# Reading a nanobody interface on molybdopterin synthase

The starting design is a nanobody modelled against the catalytic subunit of a bacterial molybdopterin synthase, with CDR2 lying on one helix and CDR3 reaching the end of another. Every structure and every effect on binding described here comes from computation, and none from measurement.

Target sequence: MKAFEHAAEPVDLKKVGRHISADPLELPALVGRYHDPAAGAFVFFSGETRNHHANRAVQTLFYEAHESLAERLIRSIIDEAVKRHELKQAFAVHRIGEVPVGESAVVVITASAHREAAYAANQEIIHRIKTEVPIWKLERFADGTEAWSEGCRH

Starting design: QVQLVESGGGVVQTGDSLMLSCTVSGHTSNILAVGWFRQTPRKQREFVAAIYISPDYEIYGNSVKGRFTVSRDNAKNMVYLRMNSLKPEDTAVYFCAVLEYGRRFSFSPSAYSYWGQGTQVTVSS

The predicted pose of the binder on its target:
């Protein structure tokens, strides 16, 4: 017997649920994935780009991230929520790069035996992603100007 | 309330190593990360390094990457900054600071909630 099986091949993040994605979020596929026969509740949250901010027409949003830290923090946030709420399934992914109006920038999925835990965990996960994870939003307005939001308070 | 006390500063020669300690006490359950900053008289505080409590993740400023190592001992509520290959430009007052839950990582001092009083490091040629 090998002393360790720790030399496992690198995990392909696309195959095992990457938490930061440069690609569009595939909502139908995500809705279909995190069900569990022992879960009576499934909660799906999608954070989507609105067509305006501060009375200005928004053309696009652009997201930057400290990607390696963001991946690790989102995984930690999910693991803590799974333990705290006894979740059956949980997942979250945030898109980076350009996100057109009406498209999803972030998805959070929680599944649990009963609805209270799934709702509470879902809210906890998205709140911590928005407040603690180093992902910054740049708004690009129709007049060609840009402004950082949510991440520019530093 | 969180209290931080830095120690281990002193006068050393170029090329030497030095280890700083940050003792963290008080209400420590709300801590996401501990950061190290440094300040010279003519400049704003500069980010040096940080370590997250969970995940166990280390971040380094570009000017110290490869020379400095941040680490922690949870049993003692201590965070360490080991500084190798010290240069005169590393001369500064070094501070530790807390990043609380609900705050995003930042290189800016304004993201950090509680600060120590600082420890002087002087690197002579």
């Amino acid at each position: 017997m090998k002393a360790f099986e720790h030399a496992a091949e690198p995990v392909d993040l696309k195959k095992v649920g990457r938490h930061i994605s440069a690609d569009p979020l595939e909502l139908p596929a995500l809705v279909g994935r995190y069900h569990d026969p022992a879960a009576g509740a499934f909660v799906f949250f999608s954070g989507e780009t609105r067509n305006h901010h501060a009375n200005r027409a928004v053309q696009t949003l652009f997201y930057e991230a400290h990607e390696s830290l963001a991946e690790r923090l989102i995984r930690s946030i999910i693991d803590e929520a799974v333990k705290r709420h006894e979740l059956k399934q949980a997942f979250a992914v945030h898109r980076i790069g350009e996100v057109p109006v009406g498209e999803s920038a972030v998805v959070v999925i929680t599944a649990s035996a009963h609805r209270e835990a799934a709702y509470a965990a879902n809210q906890e996960i998205i709140h911590r992603i928005k407040t603690e994870v180093p992902i910054w939003k740049l708004e690009r307005f129709a007049d060609g100007t840009e402004a950082w939001s949510e991440g520019c308070r530093h | 309330q969180v209290q931080l006390v830095e120690s281990g500063g002193g006068v050393v020669q170029t090329g030497d190593s030095l280890m700083l300690s940050c003792t963290v006490s008080g209400h420590t359950s709300n801590i996401l990360a501990v950061g190290w900053f440094r300040q010279t008289p003519r400049k704003q505080r500069e980010f040096v390094a940080a370590i997250y409590i969970s995940p166990d993740y280390e971040i380094y400023g570009n000017s110290v990457k490869g020379r400095f190592t941040v680490s922690r001992d949870n049993a003692k509520n201590m965070v360490y900054l080991r500084m190798n290959s010290l240069k005169p430009e590393d001369t500064a007052v070094y501070f530790c600071a807390v990043l609380e839950y609900g705050r995003r990582f930042s290189f800016s001092p304004s993201a950090y909630s509680y600060w120590g009083q600082g420890t002087q490091v002087t690197v002579s040629s």

Residues are numbered sequentially along each chain, without an antibody numbering scheme. In CDR2, Tyr52 rests on the target's Leu69 and Leu73, Pro55 on Arg72 and Leu73, and Tyr57 on His66, Ser68 and Leu69. Phe105 of CDR3 also covers Leu69, while the binder's Leu32, Gly102 and Arg104 gather around target Glu132.

Changes are always to the binder, and each design is compared with the incumbent, the best so far.

## CDR2 and its neighbouring loops

Q: What happens on changing leucine 32 to arginine and tyrosine 57 to arginine?

A: Predicted affinity falls sharply, and no reliable pose emerges. Leu32 of CDR1 lies against target Glu132, and Tyr57 both packs on the helix and hydrogen bonds to Ser68. Arginine might seem a match for glutamate, but the pair also gives up a nonpolar side chain and an aromatic ring. Either could matter.

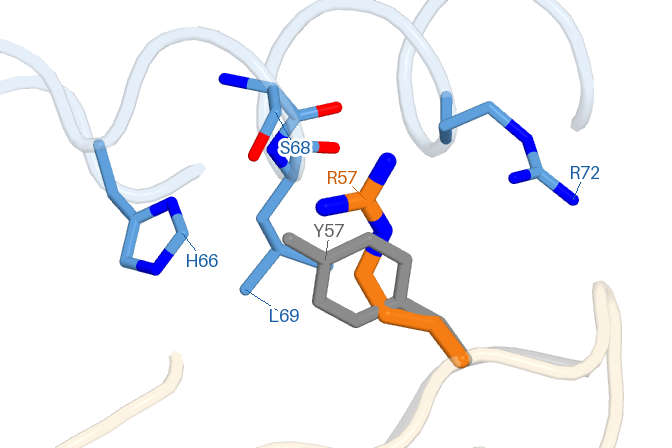
Tyrosine 57 to arginine, overlaid on the earlier pose near His66, Ser68, Leu69 and Arg72, with the old side chain gray, the new one orange and target residues blue. Each close-up shows one of several predicted models, with close polar atoms joined by dashes; a bond that most other predictions lack is treated as absent in the text.

Q: How do tyrosine 52 to methionine and glycine 102 to serine fare?

A: The pair is predicted to be very harmful, leaving the binder without a convincing placement. Methionine replaces a flat ring over the target's leucines with a flexible chain. Serine may crowd the spot where the Gly102 backbone hydrogen bonds to Glu132.

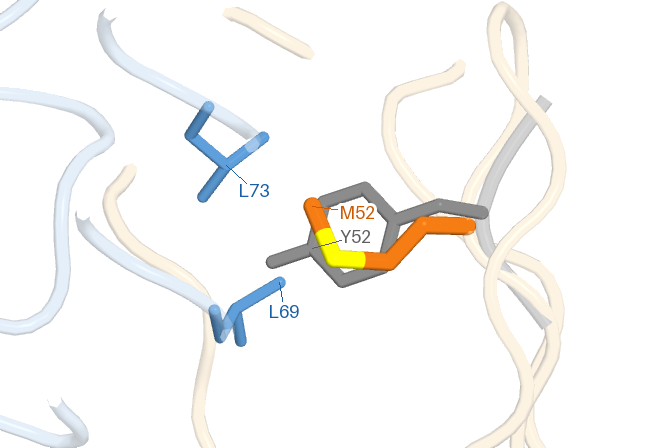
Tyrosine 52 to methionine, overlaid on the earlier pose by Leu69 and Leu73.

Q: What about proline 55 to threonine with serine 106 to glutamine?

A: Predicted binding is greatly reduced, and the pose becomes uncertain. Threonine brings a hydroxyl to where Pro55 meets target Arg72 and Leu73, perhaps a poor fit for that packing. Ser106 in CDR3 has no stable contact, though its replacement cannot be cleared.

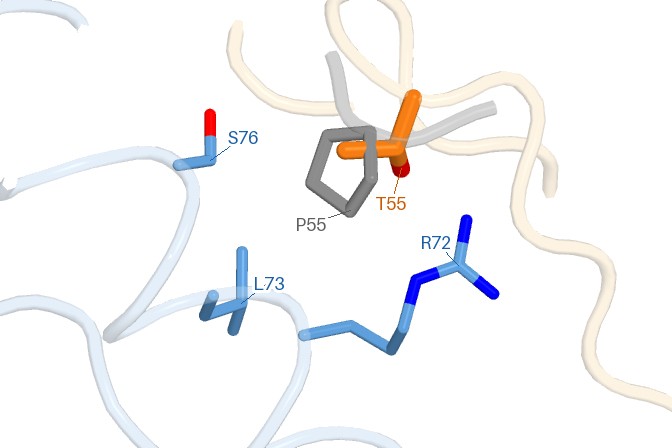
Proline 55 to threonine, overlaid on the earlier pose near Arg72, Leu73 and Ser76.

Q: What does proline 55 to glutamate do alone?

A: It is predicted to diminish binding severely, with no dependable pose. Although target Arg72 offers an opposite charge, the likely reading is that this position needs nonpolar contact with Leu73 and the arginine's carbon chain.

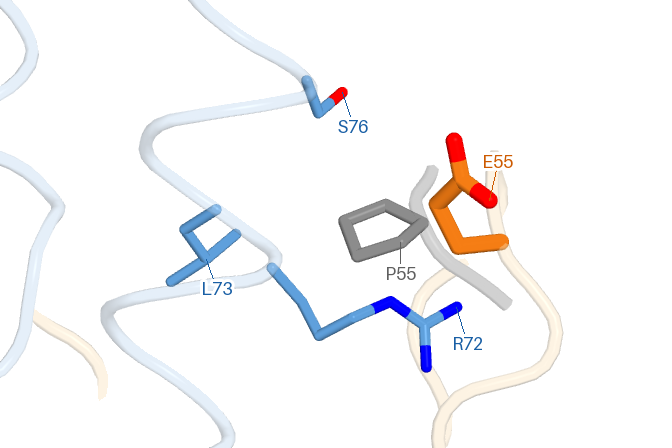
Proline 55 to glutamate, overlaid on the earlier pose near Arg72, Leu73 and Ser76.

## Around Glu132 and along the leucine helix

Q: What comes of serine 54 to alanine and arginine 104 to lysine?

A: Predicted affinity increases, and this design becomes the incumbent. Arg104 hydrogen bonds to the backbone of target Lys130, Thr131, Val133 and Glu150. Lys104 instead bonds to the Ile135 backbone and packs along Thr131, Glu132 and Val133. Position 54 only grazes the target either way, so lysine's fit is a plausible explanation, though it is not isolated.

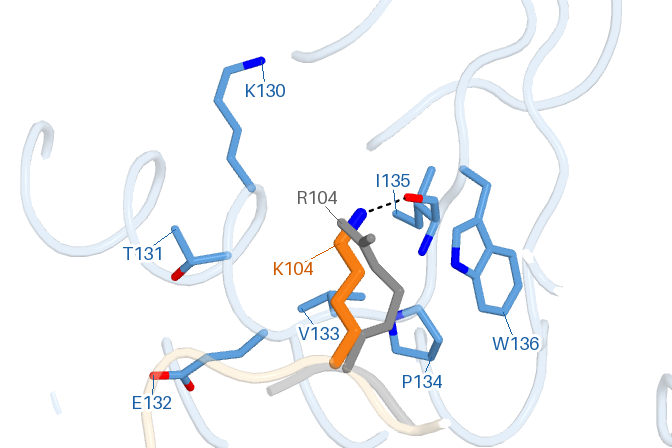
Arginine 104 to lysine beside the target stretch from Lys130 to Trp136.

Q: How does the binder respond to leucine 32 to phenylalanine and glycine 102 to leucine?

A: Predicted affinity drops steeply, and no trustworthy pose remains. Both changes add bulk beside target Glu132, which may obstruct the close approach that the backbone hydrogen bond from Gly102 requires.

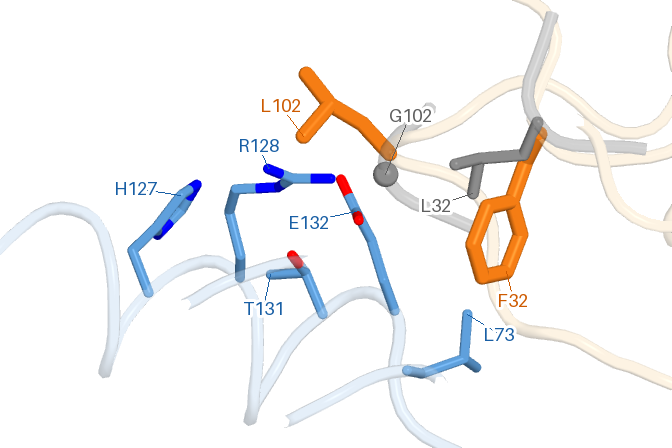
Leucine 32 to phenylalanine and glycine 102 to leucine, overlaid on the earlier pose near Leu73, Arg128 and Glu132.

Q: What about tyrosine 52 to phenylalanine, proline 55 to isoleucine and glutamate 58 to isoleucine?

A: Predicted binding is improved, and all three are carried forward. Phe52 keeps a ring on target Leu69 and Leu73, Ile55 still packs on Arg72 and Leu73, and position 58 remains without steady contact. The pose shifts, parting Leu32 from Glu132 and Tyr57 from His66. A more hydrophobic CDR2 may suit this helix, but the credit cannot be divided.

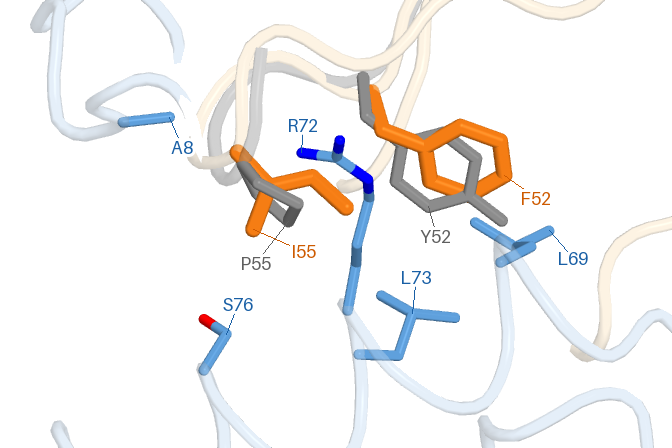
Proline 55 to isoleucine and tyrosine 52 to phenylalanine near Leu69, Arg72 and Leu73, with the old binder overlaid on the new pose.

Q: How do threonine 28 to isoleucine, alanine 54 to serine and isoleucine 55 to proline play out?

A: Predicted affinity decreases greatly. Yet Ile28 in CDR1 packs on target Lys2, Ser54 gains hydrogen bonds to Ser76 and Glu80, and Pro55 covers Arg72, Leu73 and Ser76. The contacts do not explain the loss, a reminder that added hydrogen bonds need not make a better design.

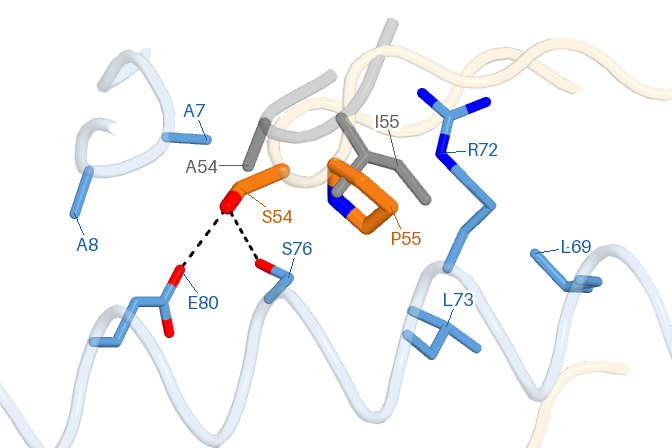
Isoleucine 55 to proline and alanine 54 to serine near Arg72, Leu73, Ser76 and Glu80.

Q: What is the effect of serine 29 to glycine, isoleucine 59 to tyrosine and phenylalanine 105 to methionine?

A: Together they are predicted to be strongly harmful. Ile59 in CDR2 touches target His66 and Leu69, whereas Tyr59 keeps only His66. Met105 still meets Leu69, but without a ring, and position 29 stays clear of the target. Poorer coverage of Leu69 is a possible cause.

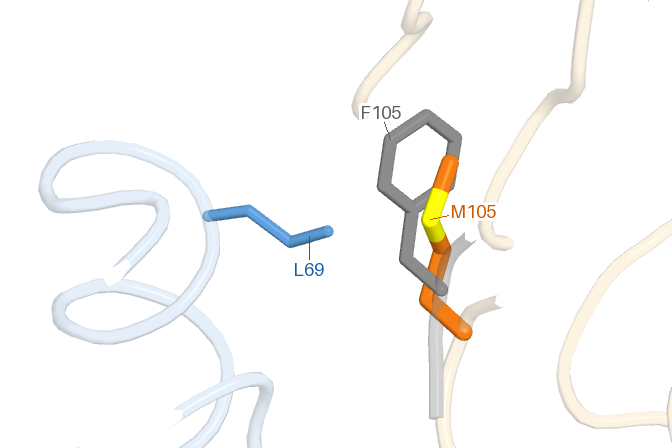
Phenylalanine 105 to methionine against Leu69.

## CDR3 and the flanking positions

Q: What does tyrosine 101 to tryptophan do?

A: Predicted binding is much reduced. Tyr101 only brushes the target, while Trp101 packs on Glu132. Elsewhere, Lys104 gains a hydrogen bond to the Glu150 backbone and Phe107 reaches His154, but Phe52 leaves Leu73 and Lys104 leaves Glu132. The larger ring seems to win new contacts at the expense of more useful ones.

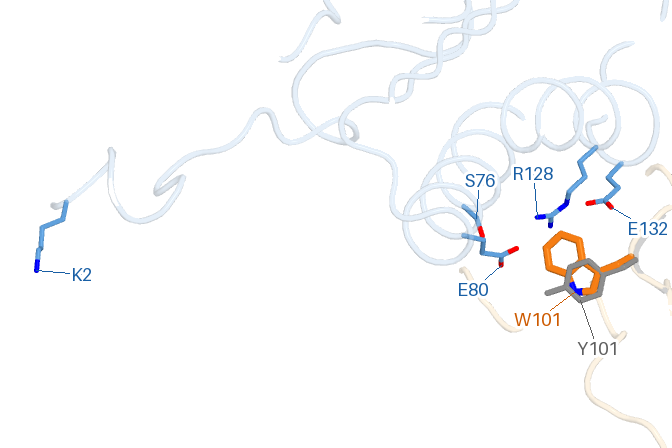
Tyrosine 101 to tryptophan near Glu80, Arg128 and Glu132.

Q: What follows from alanine 54 to serine, isoleucine 55 to proline and lysine 104 to arginine?

A: Predicted affinity falls a long way, with no credible pose. These reversions remove the isoleucine on target Arg72 and Leu73 and the lysine bonded to Ile135. All three residues sit in the starting interface, so they may simply be ill suited to a binder that now carries Phe52 and Ile58.

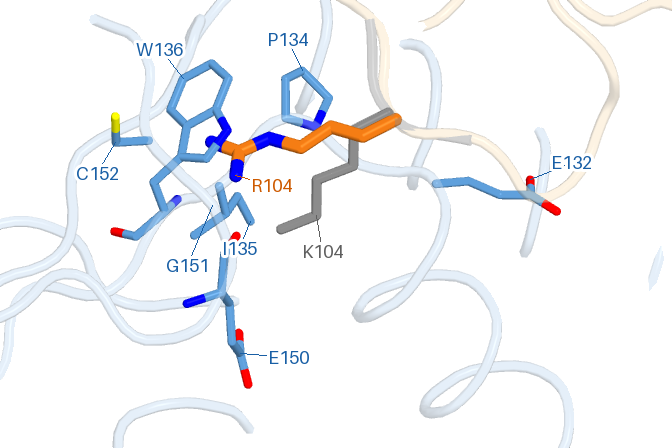
Lysine 104 to arginine, overlaid on the earlier pose near Glu132, Ile135 and Glu150.

Q: What about serine 29 to glutamate, leucine 32 to aspartate and phenylalanine 105 to leucine?

A: This set is predicted to diminish binding heavily, and the placement is unresolved. Ser29 and Leu32 have little or no contact in the incumbent, but acids here might be repelled by target Glu132. Leucine also removes the ring on Leu69.

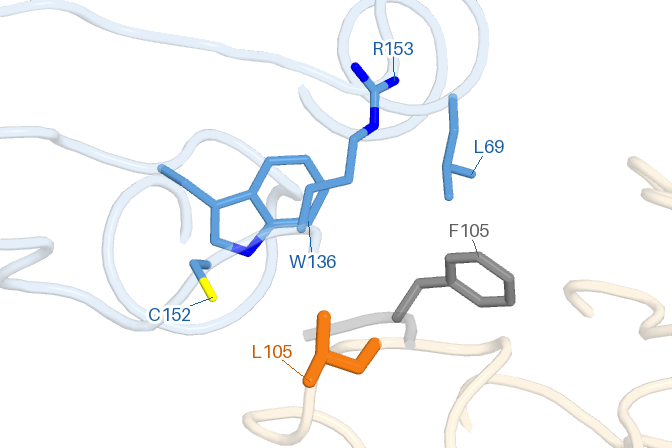
Phenylalanine 105 to leucine, overlaid on the earlier pose near Leu69 and Trp136.

## CDR1, CDR2 and the surfaces beneath them

Q: How do threonine 28 to isoleucine, isoleucine 31 to valine and isoleucine 55 to valine fare?

A: Predicted affinity rises, giving a new incumbent. Positions 28 and 31 go from skimming target Ala3 to packing on Ala3 and Phe4, respectively. Val55 retains Arg72 and Leu73, Tyr57 regains His66, and Phe52 slips off Leu73. Nonpolar contact with the target's N-terminus may help, although Ile28 also appeared in an earlier losing design.

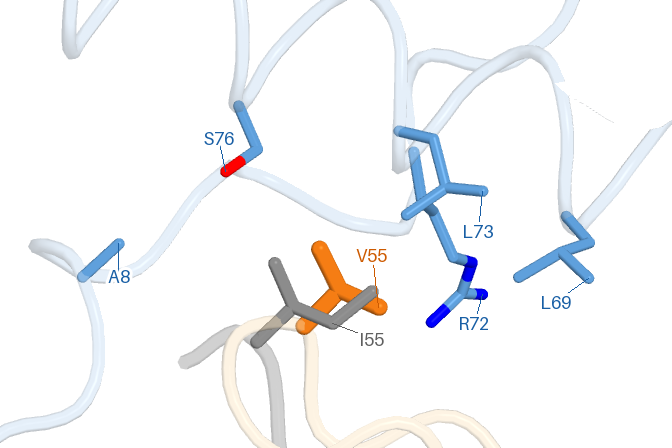
Isoleucine 55 to valine near Leu69, Arg72 and Leu73.

Q: What happens with serine 29 to aspartate, phenylalanine 52 to leucine and isoleucine 59 to glutamate?

A: Predicted binding is sharply reduced, and no pose is well supported. Leucine removes the ring on target Leu69, and glutamate puts a charge where Ile59 packs on His66. Ser29 has no lasting contact, so the CDR2 changes are the likelier causes.

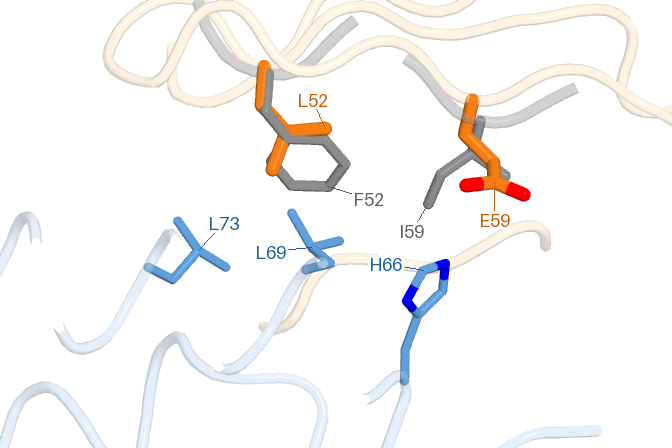
Phenylalanine 52 to leucine and isoleucine 59 to glutamate, overlaid on the earlier pose near His66, Leu69 and Leu73.

Q: What does leucine 32 to glutamine do?

A: It is predicted to boost binding, and it joins the incumbent. Leu32 only grazes target Leu73, while Gln32 lightly touches both Leu73 and Glu132, and Phe52 regains its packing on Leu73. A neutral polar side chain may suit this border between nonpolar and charged surface, though the benefit could be indirect.

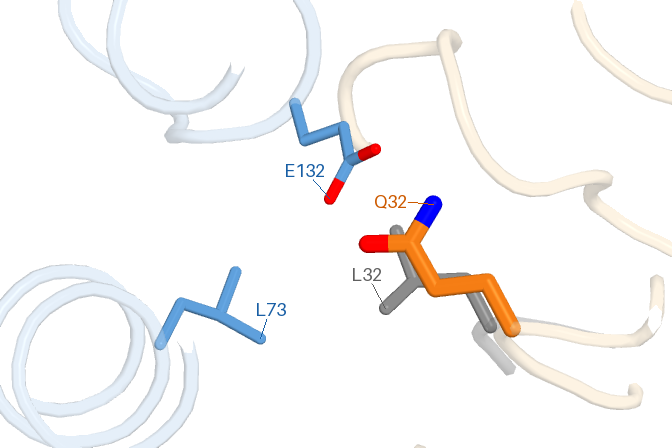
Leucine 32 to glutamine near Leu73 and Glu132.

Q: What comes of phenylalanine 52 to leucine, valine 55 to proline and lysine 104 to arginine?

A: Predicted affinity decreases steeply, with no reliable pose. The changes replace the ring on target Leu69 and Leu73, the valine on Arg72 and Leu73, and the lysine bonded to Ile135. Each has appeared in an earlier losing design, but never alone.

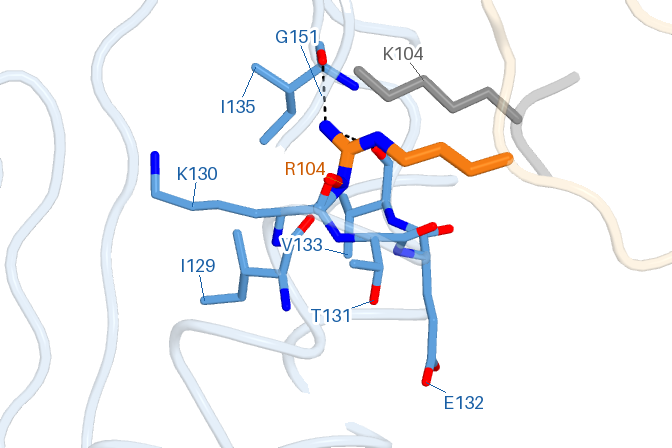
Lysine 104 to arginine, overlaid on the earlier pose near Glu132, Val133 and Ile135.

## The whole interface

The best design is the incumbent that gained Gln32. It also carries Ile28, Val31, Phe52, Ala54, Val55, Ile58 and Lys104. Its predicted binding is far better than the starting design's, and its interface is modelled with confidence.

Final design: QVQLVESGGGVVQTGDSLMLSCTVSGHISNVQAVGWFRQTPRKQREFVAAIFIAVDYIIYGNSVKGRFTVSRDNAKNMVYLRMNSLKPEDTAVYFCAVLEYGRKFSFSPSAYSYWGQGTQVTVSS

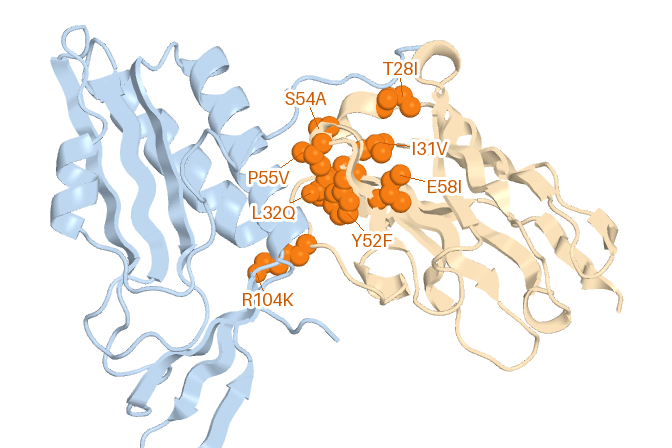
The final complex, with the target pale blue, the binder pale orange and side chains that differ from the start as orange spheres.

On the target's Leu69 and Leu73 helix, the predictions favor aromatic rings at binder positions 52, 57 and 105, and a branched nonpolar residue at 55. Around target Glu132, they favor Tyr101, a glycine at 102 with its backbone hydrogen bond, Lys104 reaching the Ile135 backbone, and neutral Gln32 at the edge.

At the target's N-terminus, the favored design surrounds Phe4 with the binder's nonpolar Val24, Ile28, Val31, Ile53 and Val79. Framework Asn74 hydrogen bonds to target His6, and Asn77 to the backbone of Lys2 and Phe4.

The predictions argue most directly against glutamate at 55 and tryptophan at 101, each tested alone. From combined changes, they also discourage losing the aromatic rings, enlarging Gly102, placing a charge at 32 or 59, and restoring Pro55 or Arg104.